Engineer: The site on this phage tail assembly chaperone from Comamonas offers an exposed strand edge, flanked by aromatic rings and small loop residues. How does a 75-residue minibinder satisfy those backbone groups while fitting the uneven surface around them?

The target sequence is MSSTVNYAHDGTYLLGFGSAGGAVYPEGSIVEAGYPPGWPIPQCPSARHRWNIHTAQWDETPLTDEEAWAQVRAKRDELLAASDREVMKAYEAGVPLPKEWRDYRQALRDITLNEPTFNVVWPHIPAAQLLNR

The starting binder is DLTYFIELKGNTLIAQFRLDGKSYVVILVQNKDGSYKLKSRSKSSSDEKEIIKAIEDALKYFNPPEEIIKEALKQ

This is the structural model for those sequences.
Amino acid sequence: MSSTVNYAHDGTYLLGFGSAGGAVYPEGSIVEAGYPPGWPIPQCPSARHRWNIHTAQWDETPLTDEEAWAQVRAKRDELLAASDREVMKAYEAGVPLPKEWRDYRQALRDITLNEPTFNVVWPHIPAAQLLNR
Amino acid sequence: DLTYFIELKGNTLIAQFRLDGKSYVVILVQNKDGSYKLKSRSKSSSDEKEIIKAIEDALKYFNPPEEIIKEALKQ
């Protein structure tokens, strides 16, 4: 019944805000009630900055832009490769790849085109059970 | 029954919320003047354009995540 917000952090850097009940927070994040230290926080200087909840300031990341984009591309390639089995299943069944999988793979291919920065949002995988190991 | 998580990645906000079993994702990037530019949203009906505009407008004035979500879900 509460209208409260929580914030999530990794021990040092603010990750986001979520509803008090039912929200799915990043794995391993620490969730605190209310708003983070330094609220309201000033405008972020760039895509390379993260809010440090201990110092109440924006810290620049250690990666260069080139290195950060390389990590994005590497993850994209990994996710595309993991989805290739759905392509083969459709091919072997003689049916078109389902639209949700086509959209997912296209979003992955376009990941660097849809974002002005390496802080990209990854598309949600259809039928997440395919990721279990 | 509304749940949400708004991720902050530098100058980018990724608003993920779920209402009545449906999930929505809106991505906003902050301009140098502090306003937000819509970057991406989940594919949906035309009504989601109004939701995204409401989020952009709310971000200019209030910057409280819960109020932003309430505005985004008004149709």

Analyst: All structures and binding effects here are computed, not measured. At the start, the binder's first strand pairs with target L15, F17 and S19. Each candidate is compared with the baseline, the best design so far.

Engineer: What comes of binder substitutions F5->Y in the first strand, with I27->M and Q30->I in the third?

Analyst: The candidate is predicted to bind worse. Y5 keeps the phenylalanine's contacts with target G16, F17, Y25 and P26, but the pose moves, and positions 27 and 30 lose target V121 and Q43. Those losses may matter more than the added hydroxyl.

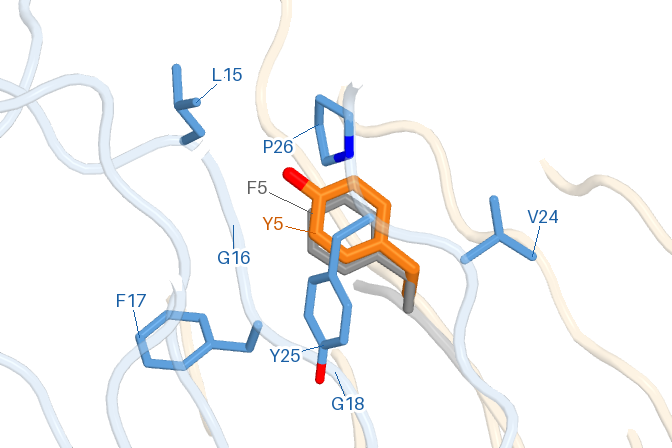
F5->Y near target F17, Y25 and P26, with the old side chain gray, the new one orange and the target blue. Each close-up shows one of several predicted models, with close polar atoms joined by dashes; the text follows the consensus of the predictions, so the two can differ.

Engineer: And L8->I in the first strand, with N11->L in the following loop?

Analyst: The modelled interaction gets stronger, and this becomes the baseline. I8 keeps the backbone hydrogen bond to target L15 and adds packing against G16 and F17. L11 covers target C44, S46 and A47, where asparagine reached only A47. Both plausibly bury more nonpolar surface.

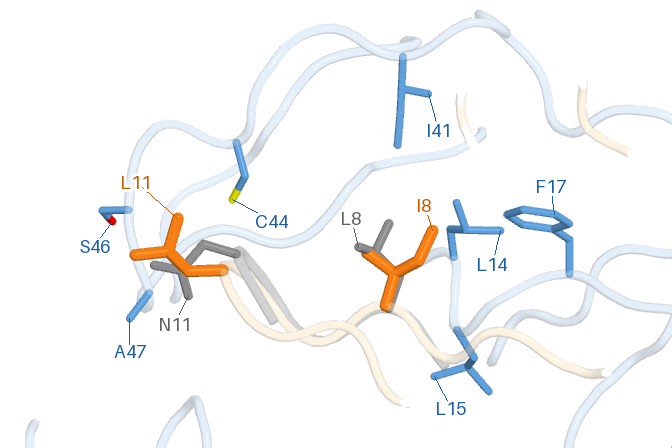
L8->I and N11->L beside target L15, F17, C44, S46 and A47.

Engineer: What about L59->M in the first helix and F62->S just after it?

Analyst: This pair comes out ahead in the prediction and is carried forward. Both old residues lay against target F17. Flexible M59 now reaches W39 as well, while S62 trades that ring contact for a hydrogen bond from its backbone to target Y35. Either change could be responsible.

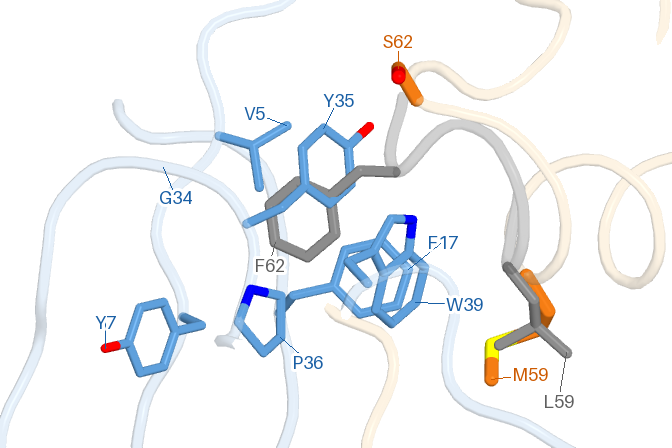
L59->M and F62->S near target F17, Y35 and W39.

Engineer: Suppose the first strand takes F5->I and I6->M, and the loop L11->H.

Analyst: The predicted effect is strongly negative. I5 meets target A23, V24 and Y25, giving up the ring's contacts with A8, G16, F17 and P26. M6 and H11 keep their predecessors' partners, and H11 adds a hydrogen bond to target S46's backbone, so the missing ring is the likeliest cause.

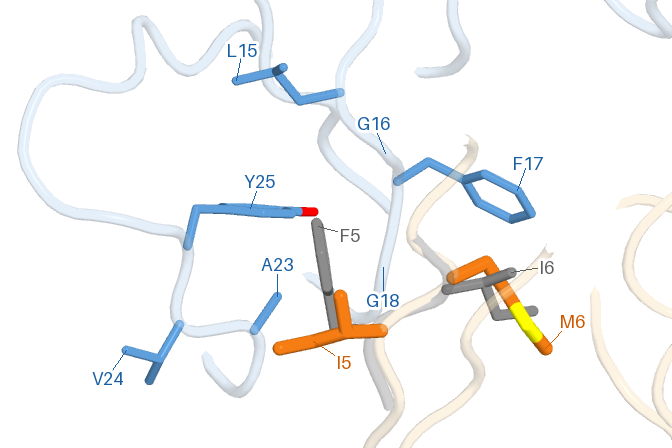
F5->I and I6->M beside target G16, F17, A23, V24 and Y25.

Engineer: How do the loop substitutions D33->E and N63->A fare?

Analyst: They come out behind in the prediction. Before and after, these positions only graze target Q43 and Y35, respectively, so the contacts offer no explanation.

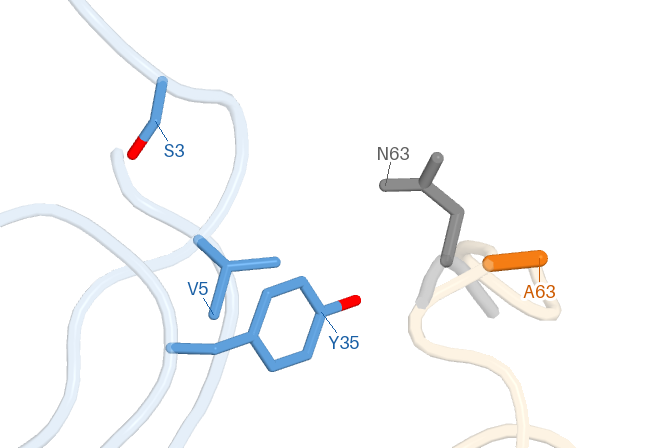
N63->A near target V5 and Y35.

Engineer: What happens with L11->M, plus S23->I and N31->K in the third strand?

Analyst: Predicted binding is about the same, and the baseline stays. M11 covers target C44, S46 and A47 as leucine does, suggesting that either nonpolar chain fits. Position 23 loses target L131, position 31 still just brushes Q43, and binder Q30 picks up C44.

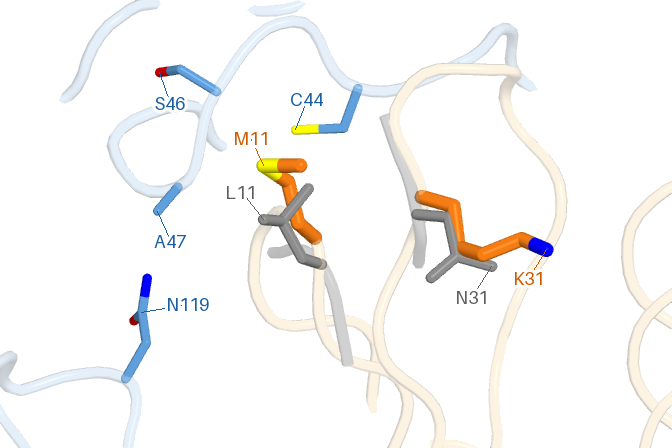
L11->M and N31->K with target C44, S46, A47 and N119.

Engineer: Take I6->L and F17->I in the binder's sheet, with A58->S in its first helix.

Analyst: The modelled interaction gets weaker. L6 retains its backbone bond and packing with target F17, and position 58 stays at the fringe of F17 and W39. The binder's own residue 17 has no stable target contact either way. Poorer internal packing is possible, but the interface shows no clear cause.

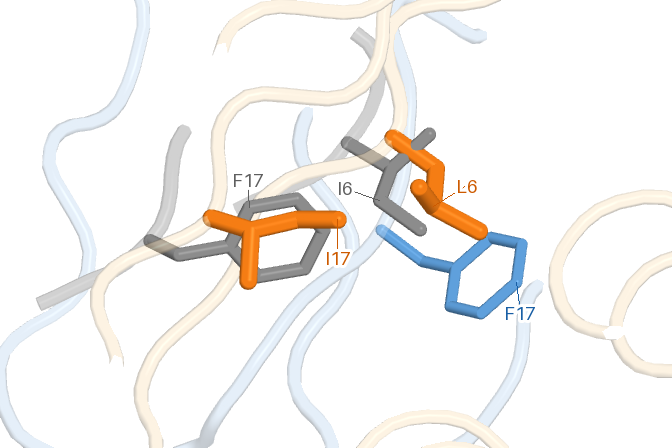
I6->L and binder F17->I near target F17.

Engineer: What if the basic residues swap, with R41->K in a loop and K60->R in the first helix?

Analyst: The prediction is essentially unchanged, and neither is kept. Position 41 loses a glancing contact with target H124, while position 60 still skims P40. Both preserve charge at the interface's margin.

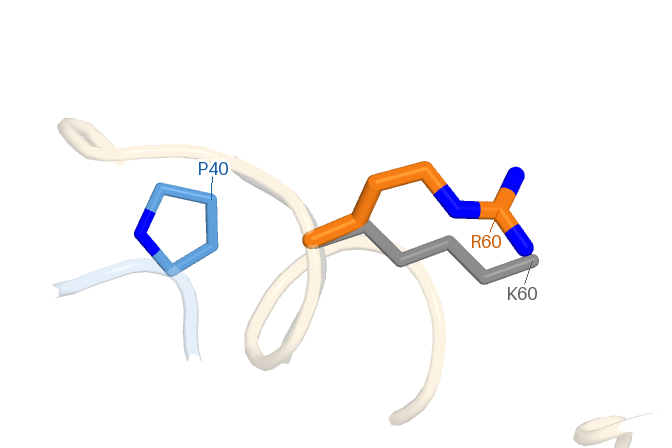
K60->R beside target P40.

Engineer: How about T3->S and K9->W in the first strand, with S62->M?

Analyst: This candidate is predicted to bind worse. S3, lacking threonine's methyl, keeps target G22 but loses S19. W9 and M62 add packing on target W122 and Y35, yet the pose moves, and binder T12 and I27 lose target N119 and V121. Local gains apparently fail to offset the disruption.

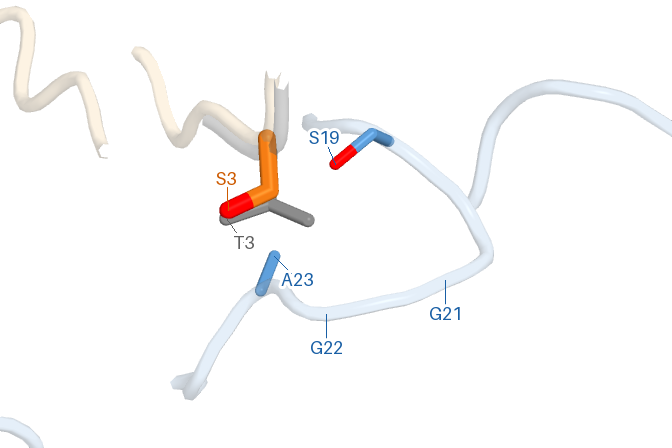
T3->S near target S19, G21, G22 and A23.

Engineer: And S40->P and S42->K in a loop, with E48->V in the first helix?

Analyst: The predicted effect is positive, making this the baseline. None of the new residues holds a steady target contact, and the serines only grazed target H124. Elsewhere, binder I8 gains target W39, A58 gains F17, and S62 hydrogen-bonds to W39, although T12 loses its bond to N119. The benefit may be indirect, perhaps through proline stiffening the loop.

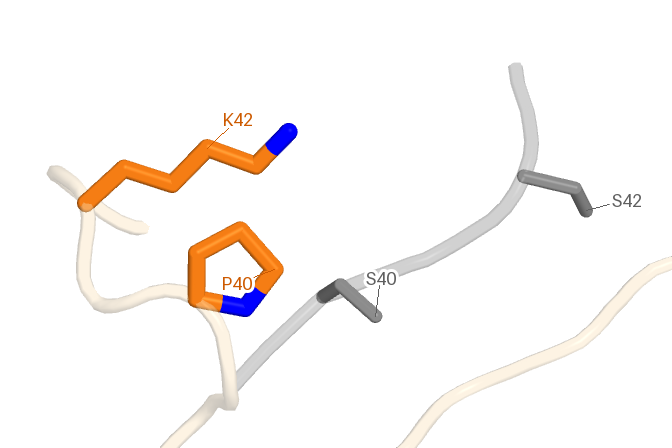
S40->P and S42->K, with no target residue close enough to draw.

Engineer: What do D47->N and E67->K, one in each helix, do?

Analyst: The modelled interaction holds about level, so the baseline stands. Neither position engages the target before or after. New contacts appear elsewhere, with target Q43, Q129 and N132, but bring no evident benefit.

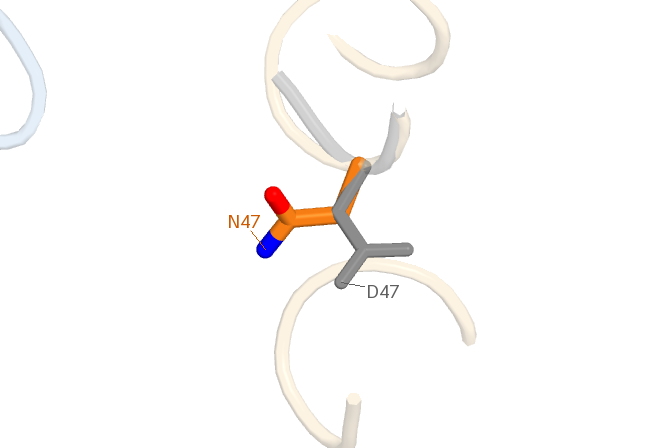
D47->N, with no target residue within drawing range.

Engineer: Consider F5->A and I8->R, with E66->Q in the second helix.

Analyst: That falls far behind in the prediction. A5 touches only target A23. R8 keeps the backbone bond to L15 but leaves F17 and W39 for W58, and Q66 loses a faint contact with S19. The pose shifts, and binder M59 and S62 lose target W39. Removing a ring and introducing charge probably dismantles the nonpolar cluster.

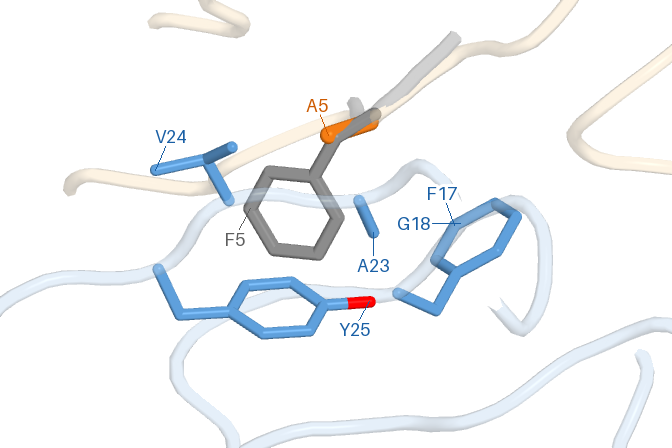
F5->A near target F17, A23, V24 and Y25.

Engineer: What about E67->K with K74->E, both in the second helix?

Analyst: The predicted effect is negative. Neither position has a lasting target contact, so the interface gives no reason. E67->K also appeared in a neutral candidate, which casts suspicion on K74->E or the combination.

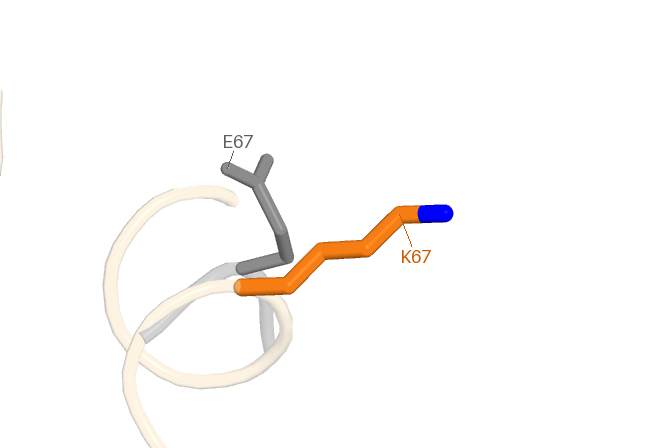
E67->K, with no target residue near enough to show.

Engineer: Where do Y4->D in the first strand, L11->I and K60->Y lead?

Analyst: The candidate is predicted to bind far worse, with no reliable placement on the target. In the baseline, Y4 lies against target F17, G18 and S19 and hydrogen-bonds to S19, L11 covers the C44 loop, and K60 just brushes P40. Aspartate is a poor strand former and might upset the pairing, but no new contacts can be trusted.

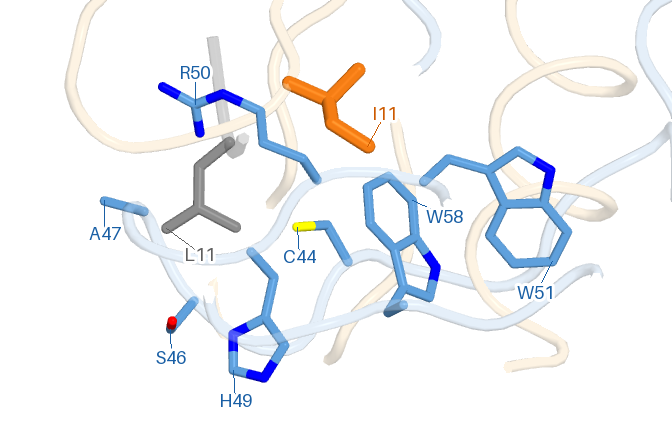
L11->I laid onto the baseline pose, near target C44, S46 and A47.

Engineer: And Y4->S with I8->Y and L11->N?

Analyst: The modelled interaction gets much weaker, and the pose is again too uncertain to read. Serine removes a ring, tyrosine adds bulk where I8 fits against target F17 and W39, and asparagine makes position 11 polar. The starting binder docks with N11, so that alone is an unlikely explanation.

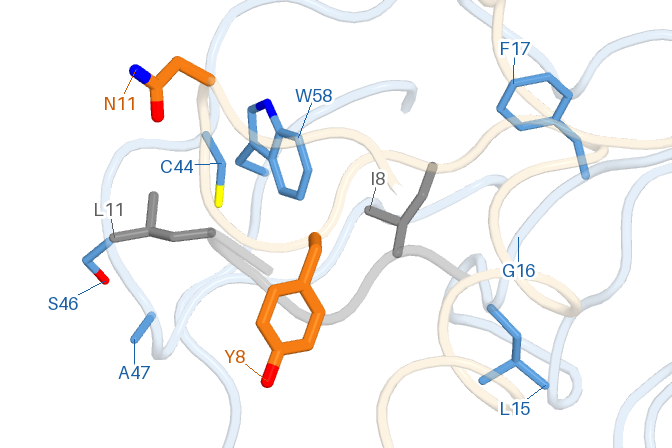
I8->Y and L11->N laid onto the baseline pose, near target L15, F17, C44 and A47.

Engineer: How does K37->R in the fourth strand do alongside D47->N?

Analyst: It comes out roughly even in the prediction and is not adopted. Neither old nor new residues contact the target consistently, and these conservative changes appear tolerated.

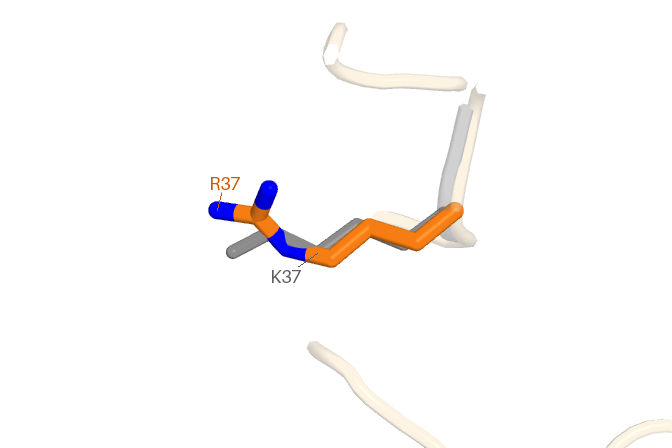
K37->R, with no target residue close enough to draw.

Engineer: What follows from F5->Q, L11->H and Q30->L?

Analyst: Predicted binding is much worse. Q5 moves to target A23 and V24, bonding to V24's backbone. H11 bonds to A47's backbone but loses C44 and S46, which L30 reaches after leaving Q43. The pose shifts and binder I8 loses target W39. The new hydrogen bonds seem a poor trade for nonpolar packing.

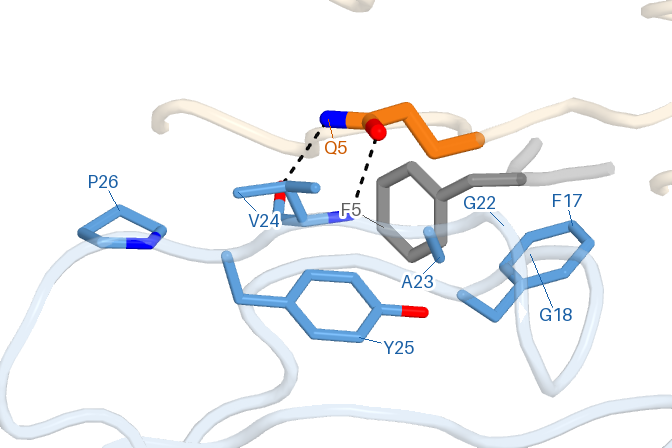
F5->Q near target F17, A23, V24, Y25 and P26.

Engineer: What about shortening two side chains, with I8->V and M59->A?

Analyst: The predicted effect is large and negative. V8 keeps target F17 and the L15 backbone bond and gains L14, but loses W39. A59 loses both F17 and W39. The pose shifts, and binder Y4 and A58 also leave target F17, suggesting that these rings need enough bulk against them.

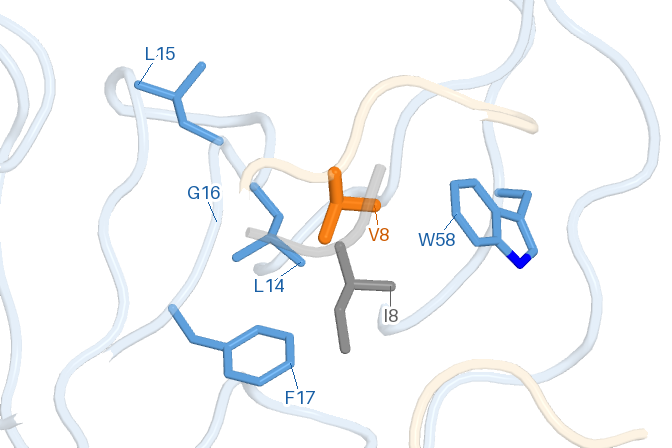
I8->V beside target L14, L15, F17 and W58.

Engineer: Which design is best overall, then?

Analyst: The one carrying L8->I, N11->L, S40->P, S42->K, E48->V, L59->M and F62->S. It is predicted to bind far better than the start, with a confidently modelled interface.

Its sequence is DLTYFIEIKGLTLIAQFRLDGKSYVVILVQNKDGSYKLKPRKKSSSDVKEIIKAIEDAMKYSNPPEEIIKEALKQ

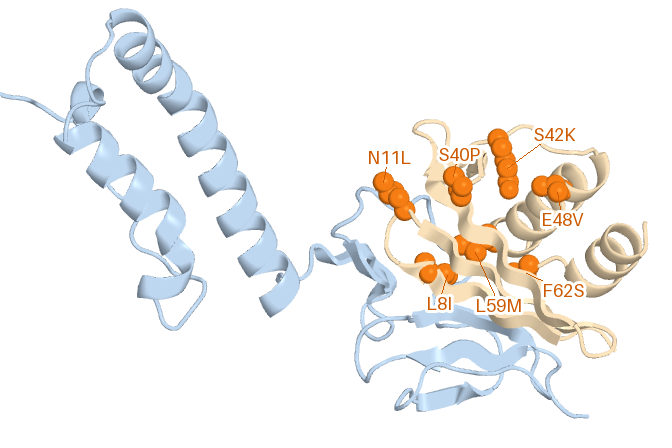
The final complex, with the target pale blue, the binder pale orange and the changed side chains as orange spheres.

Engineer: What does this target want from a binder?

Analyst: The predictions favor a strand whose positions 4, 6 and 8 pair with target S19, F17 and L15. They favor aromatic Y4 and F5, with F5 spanning target A8, G16, F17, Y25 and P26. Substantial nonpolar chains, I8 and M59, suit target F17 and W39, while leucine or methionine at 11 suits the C44 to A47 loop. Small, polar S62 bonds with target Y35 and W39, and binder Q30 and K32 hold target Q43.

They disfavor removing the rings at 4 and 5, putting charge or a large ring at 8, and shrinking 8 and 59 together. Because the substitutions come in groups, these single-position preferences remain inferences.